Student: The target is the ElaA protein: MTELIVKHFSELSTSELYEILKTRFEIFVTEQECLYQDLDDKDQDAIHVFCWNEAGRVAGCLRVFWKDHDVSAGIAQIGRVVTLEHGKGIGGQLLHKGVEVAREQLKAKKIYLEAQEYAIGYYAKEGFEVVSDVFMEDGIPHVKMERNEKGDEYYFENHRFDEQPEREGEAPKLDFMNE

The starting design is a 76-residue minibinder: RESARDRFEEIARRKGLSRKEFVDAVRDEAEPLLEELFEEFEEDSGDDDDINHEEFLEQVKDLFQEFREFIREYKQ

Where do they meet?

Tutor: The binder's second and third helices cover a mostly helical patch of the target, including Phe9, Thr14, Leu17, Tyr18, Leu21, Phe25 and Val29, and a loop carrying Gln37, Leu39 and Asp41. Every complex here is a computer model, so structures and binding outcomes are predictions, not measurements.

Student: Binder His53 touches target Phe9 and Leu17 and hydrogen-bonds to Thr14. Should H53N be considered a gain-of-binding variant?

Tutor: Yes, it is predicted to gain binding. Asn53 keeps those neighbours and a bond to Thr14, while its backbone partner switches from target Thr14 to Leu12. The compact amide probably fits these polar groups better. H53N enters the parent sequence, the best design so far, on which each step builds.

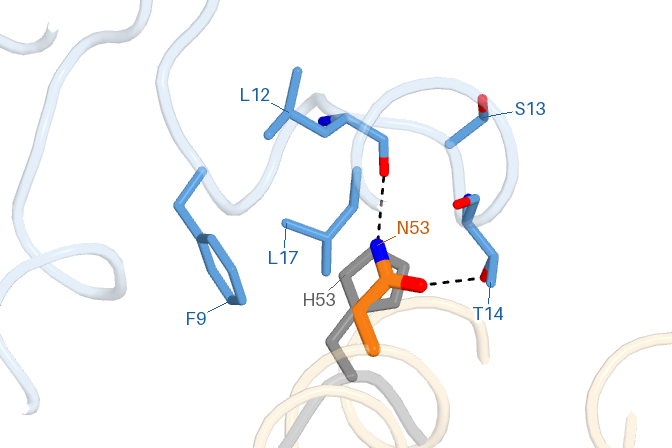
H53N beside target Phe9, Leu12, Thr14 and Leu17, with the old side chain gray, the new one orange and target residues blue. Dashes in these pictures mark polar contacts in a single prediction; only those that persist from model to model count as bonds in the text.

Student: Binder Glu35 grazes target Tyr18. After E35K, does the binder bind more or less avidly?

Tutor: Apparently neither; predicted binding looks unchanged. Lys35 also just brushes Tyr18, so charge seems to matter little here. The parent sequence stays.

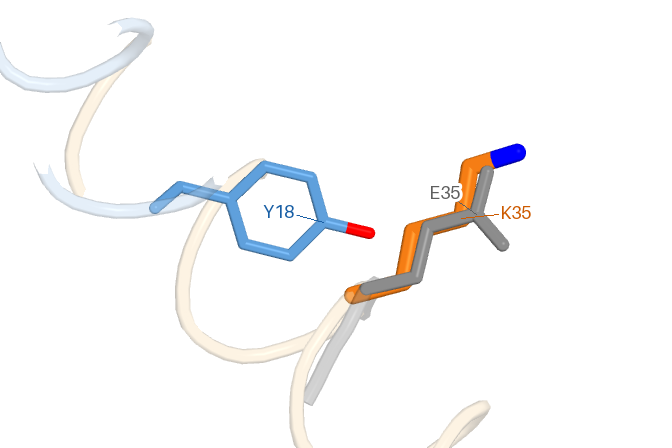
E35K beside target Tyr18.

Student: Binder Phe67 rests against target Phe25 and Val29. What's the verdict on F67Y?

Tutor: Neutral in the model. Tyr67 keeps both contacts and reaches target Cys34, while binder Ile71 loses target Leu35. The hydroxyl seems tolerated without adding much, so Phe67 remains.

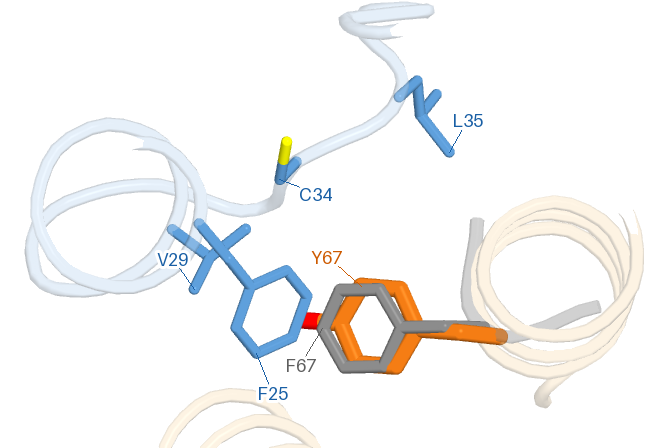
F67Y with target Phe25, Val29, Cys34 and Leu35.

Student: Binder Lys20 touches target Glu31, binder Leu37 has no lasting contact, and binder Leu57 meets target Phe9, Leu21, Leu39 and Gln44. Could K20I/L37I/L57A weaken the interaction?

Tutor: Unlikely; the prediction is that it strengthens it. Neither isoleucine holds a target contact, Ala57 only skims the surface, and binder Arg19 gains a salt bridge to target Glu33. Less bulk at 57 may let the helix settle, but no change can be credited individually. All three carry forward.

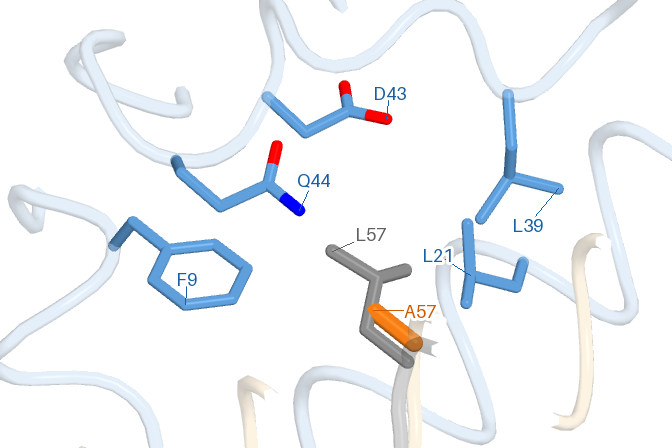
L57A with target Phe9, Leu21, Leu39 and Gln44.

Student: Binder Phe64 lies against target Phe25 and Leu39. Is F64Q a gain-of-binding variant?

Tutor: No, it is expected to lose binding. Gln64 keeps both neighbours and hydrogen-bonds to the Leu39 backbone, but binder Phe67 loses target Phe25. The new bond probably cannot replace a ring between nonpolar side chains. Phe64 stays.

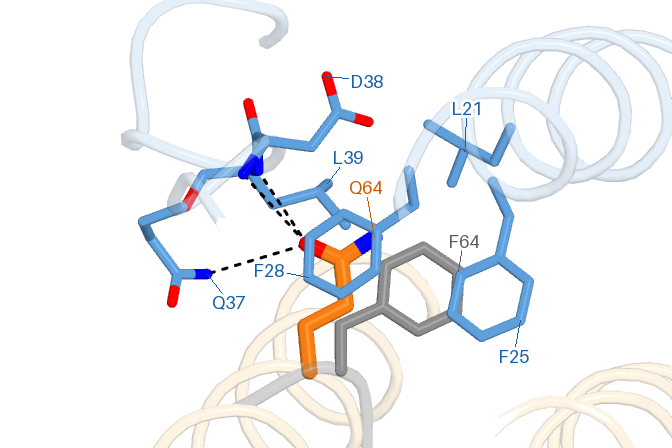
F64Q with target Leu21, Phe25, Phe28 and Leu39.

Student: Binder Arg27 touches target Phe25 and Val29, binder Phe56 covers target Thr14, Leu17 and Tyr18, and binder Phe64 sits as before. Does R27Y/F56L/F64Q bind more or less avidly?

Tutor: Less avidly, the model suggests, so it is set aside. Tyr27 adds target Glu26 and Thr30, Leu56 loses Thr14, and Gln64 keeps its neighbours. F64Q was already unfavourable alone, so this says little about the other two.

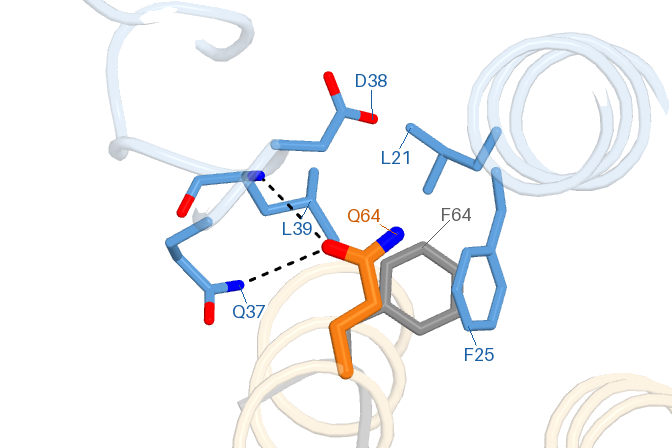
F64Q with target Leu21, Phe25, Gln37 and Leu39.

Student: Binder Lys61 touches target Leu39 and forms a salt bridge with Asp41. What's the verdict on R27I/F56E/K61E, which also replaces binder Arg27 and Phe56?

Tutor: Very unfavourable, with far weaker predicted binding, and it is dropped. The model finds no reliable placement, so new contacts are unknown. Plausibly, Glu56 buries a charge against target Leu17 and Tyr18, and Glu61 repels Asp41.

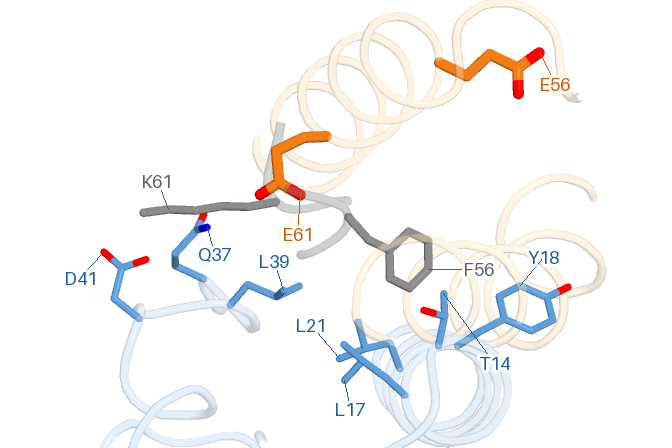
F56E and K61E, laid onto the earlier design's pose, with target Leu17, Tyr18, Leu39 and Asp41.

Student: Binder Phe38 contacts target Thr14, Ser15 and Tyr18. Could R27V/E35K/F38L, which also replaces Arg27 and Glu35, weaken the interaction?

Tutor: Yes, it likely weakens it greatly, so the parent sequence stands. Val27 and Lys35 keep their predecessors' contacts, while Leu38 loses target Ser15. E35K was neutral alone, which points toward position 27 or 38.

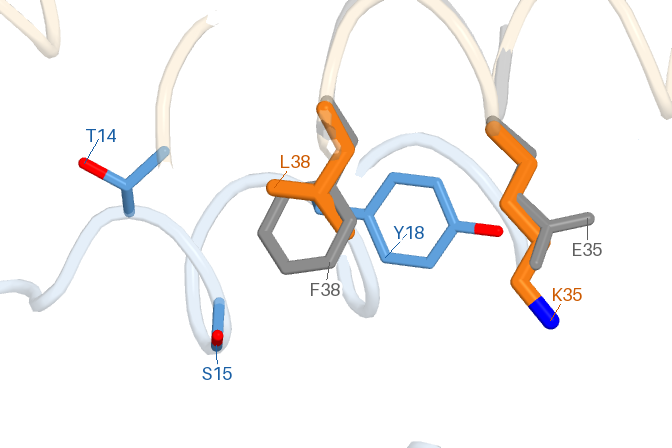
F38L and E35K with target Thr14, Ser15 and Tyr18.

Student: Binder Arg27 still meets target Phe25 and Val29, binder Leu33 has no stable contact, and binder Glu54 touches target Phe9 and Gln44. Should R27Y/L33I/E54K count as a gain of binding?

Tutor: Yes, a predicted gain, and all three join the parent sequence. Tyr27 adds target Glu26, Ile33 stays off the interface, and Lys54 keeps only Phe9. A ring may suit target Phe25 and Val29, and lysine the acidic target, but their effects aren't separated.

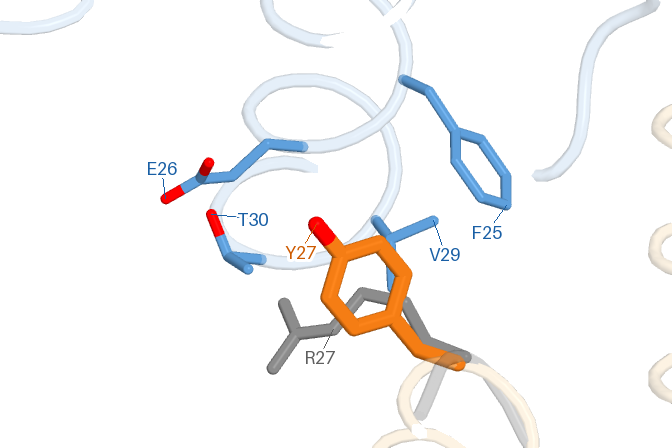
R27Y with target Phe25, Glu26, Val29 and Thr30.

Student: Binder Glu31 brushes target Lys22, binder Leu34 sits against Tyr18 and Lys22, and binder Asp50 touches Ser10. After E31P/L34A/D50F, is binding more or less avid?

Tutor: Much less avid, by prediction, and none is kept. Pro31 meets target Phe25 and Phe50 adds Phe9, but Ala34 hardly reaches Tyr18. Proline may distort the helix, and alanine probably leaves a gap.

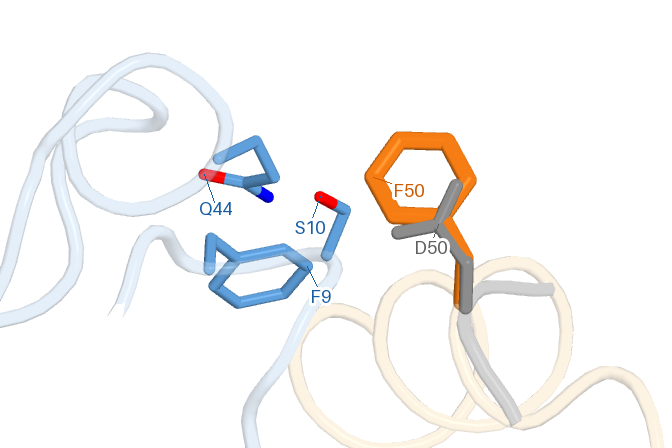
D50F with target Phe9, Ser10 and Gln44.

Student: Binder Arg68 touches target Tyr36 and Gln37 and hydrogen-bonds to the Leu35 backbone. Binder Glu58 lies near the like-charged target Asp41, and binder Phe56 covers its usual patch. What's the verdict on F56I/E58D/R68M?

Tutor: Unfavourable, with weaker computed binding, so it is discarded. Ile56 only skims target Thr14 and Leu17, Asp58 remains near Asp41, and Met68 cannot make the backbone bond. The lost ring and lost bond could each contribute.

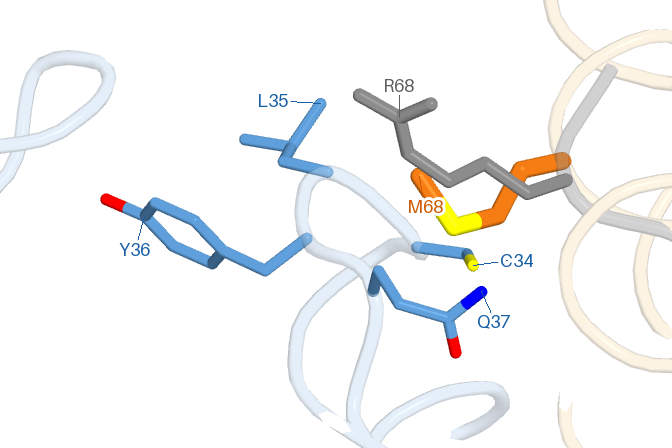
R68M with target Cys34, Leu35, Tyr36 and Gln37.

Student: Could F56L alone, replacing the ring against target Thr14, Leu17 and Tyr18, weaken the interaction?

Tutor: Yes, it is predicted to weaken it severely, and no trustworthy binding arrangement emerges. Phe56 stays; its broad ring seems to fill this site as aliphatic side chains cannot. The contacts don't explain why the earlier combination containing F56L suffered less.

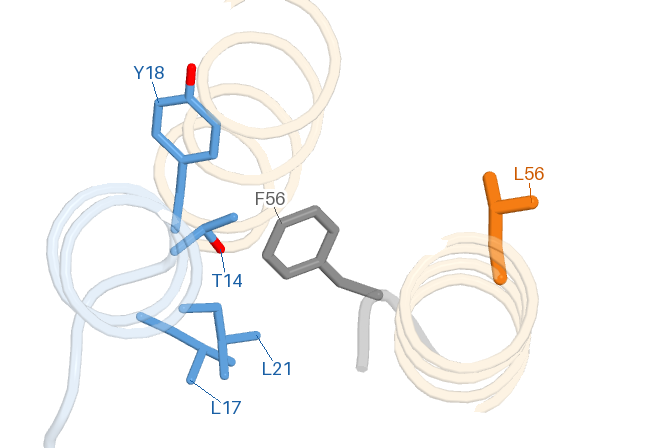
F56L, laid onto the earlier design's pose, with target Thr14, Leu17, Tyr18 and Leu21.

Student: Binder Asp50 touches target Ser10. Is D50V a gain-of-binding variant?

Tutor: No, modelled binding is neutral. Val50 makes the same contact, suggesting that this edge position doesn't depend on charge. Asp50 remains.

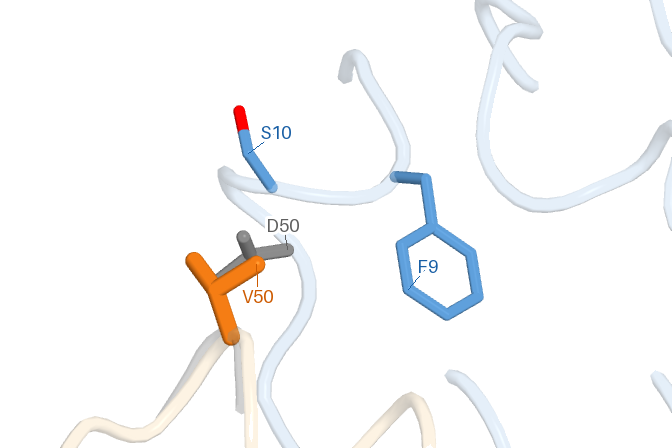
D50V beside target Phe9 and Ser10.

Student: Binder Val60 nestles against target Leu21 and Leu39. After V60F, does the binder bind more or less avidly?

Tutor: Far less avidly, the prediction says. Phe60 reaches target Phe25 too, but the binder shifts: its Leu34 loses target Lys22, and its Asn53 and Phe56 lose packing against Thr14. The ring is probably too large for this space, so Val60 stays.

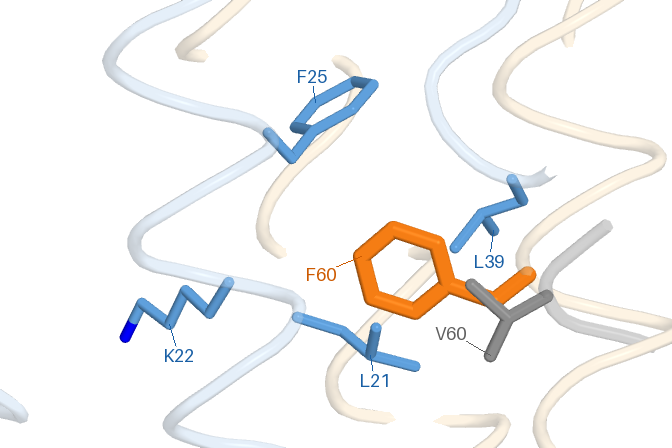
V60F with target Leu21, Lys22, Phe25 and Leu39.

Student: Binder Glu35 grazes target Tyr18, binder Lys61 pairs with Asp41, and binder Phe67 meets Phe25 and Val29. What's the verdict on E35P/K61Q/F67L?

Tutor: Strongly unfavourable for predicted binding, and it is dropped. Gln61 trades the salt bridge for a hydrogen bond to the target's Asp40 backbone, and Leu67 makes only slight contact with Phe25. Pro35 still brushes Tyr18 but may strain its helix. Any of these could matter.

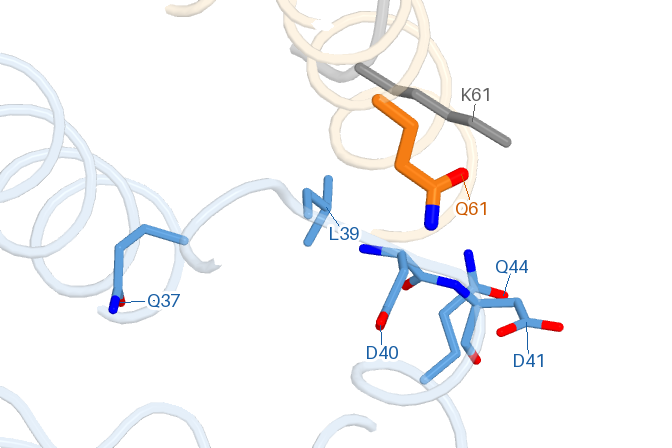
K61Q with target Leu39, Asp40 and Asp41.

Student: Could F38L alone, replacing the ring against target Thr14, Ser15 and Tyr18, weaken the interaction?

Tutor: Yes, it likely weakens it a great deal. Leu38 keeps Thr14 and Tyr18 but again loses Ser15. The flat ring probably covers this surface better, and its loss could account for the earlier result with R27V/E35K/F38L. Phe38 stays.

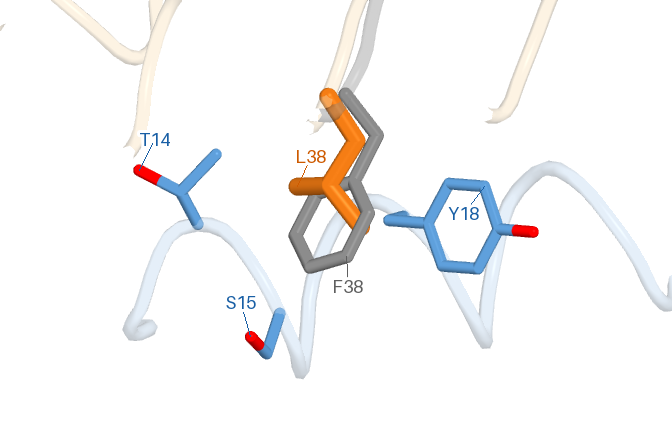
F38L with target Thr14, Ser15 and Tyr18.

Student: Binder Tyr27 touches target Phe25, Glu26 and Val29, binder Asn53 bonds to target Leu12 and Thr14, and binder Phe38 sits as before. Is Y27R/F38Y/N53Y a gain-of-binding variant?

Tutor: No, it shows a large predicted loss and is set aside. Arg27 only grazes target Val29 and Thr30, Tyr38 keeps the same neighbours, and Tyr53 loses both hydrogen bonds. Bulk at 53 is a plausible cause, though it isn't isolated.

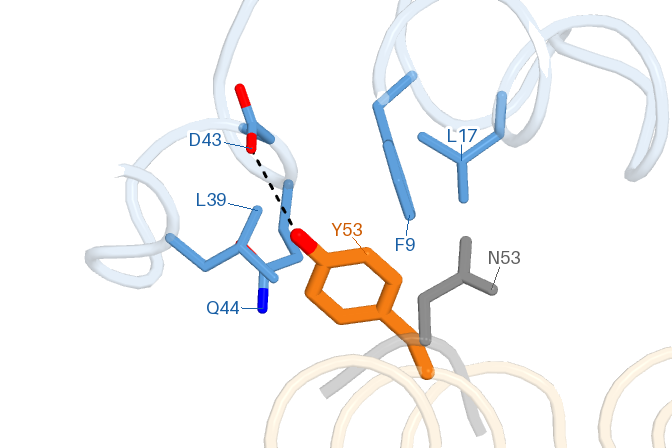
N53Y, with the old binder laid onto the new pose, beside target Phe9, Leu17, Leu39 and Gln44.

Student: Binder Asn52 hydrogen-bonds to target Thr14, binder Lys61 pairs with Asp41, and binder Arg68 bonds to the Leu35 backbone. After N52S/K61Y/R68K, is binding more or less avid?

Tutor: Less avid, it seems from the model, so the parent sequence stands. Ser52 loses steady contact, Tyr61 keeps only target Leu39, and Lys68 moves to target Phe28. The lost polar links probably share the cost.

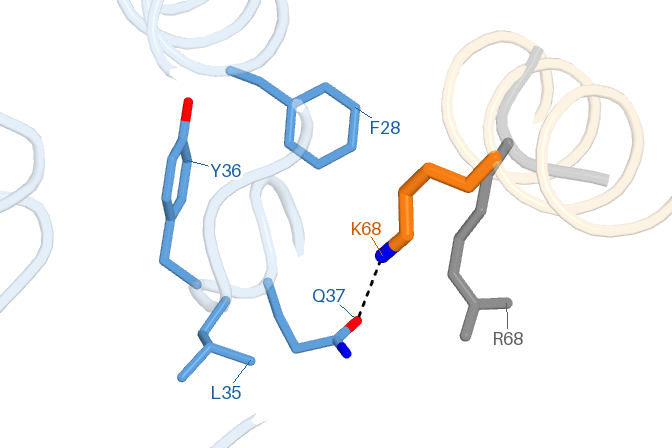
R68K with target Phe28, Leu35, Tyr36 and Gln37.

Student: Which design is best overall?

Tutor: The one carrying K20I/R27Y/L33I/L37I/H53N/E54K/L57A. It is predicted to bind far better than the start, with a confidently modelled interface.

Its sequence is: RESARDRFEEIARRKGLSRIEFVDAVYDEAEPILEEIFEEFEEDSGDDDDINNKEFAEQVKDLFQEFREFIREYKQ

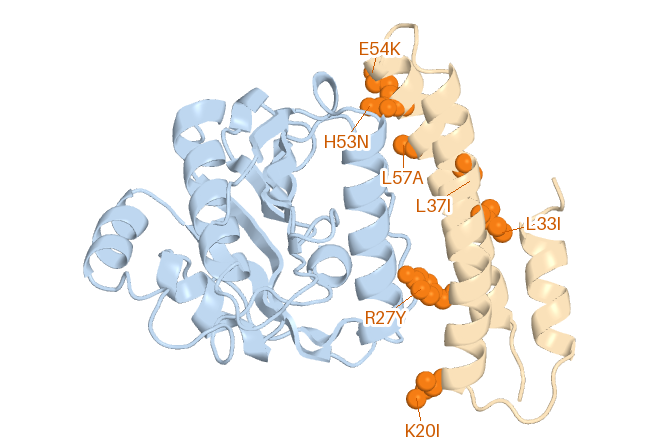
The final complex, with the target pale blue, the binder pale orange and side chains that differ from the start as orange spheres.

Student: What does this target want from a binder?

Tutor: The predictions favor aromatic rings around a small central residue. Binder Phe38 and Phe56 cover the target's Thr14 and Tyr18 region, binder Phe64 meets target Phe25 and Leu39, and binder Val60 fits against target Leu21 and Leu39. Binder Asn53 supplies compact hydrogen bonding to target Leu12 and Thr14, and position 67 accepts phenylalanine or tyrosine.

Less certainly, because the evidence comes from combined changes, they favor binder Tyr27, Leu34 and Ala57, with Lys61 facing target Asp41 and Arg68 at the target's Leu35 backbone. Binder positions 35 and 50 tolerate lysine and valine, respectively.

The predictions argue against leucine at 38 or 56, glutamine at 64 and a bulky ring at 60, and probably against helical prolines or acidic side chains at 56 and 61.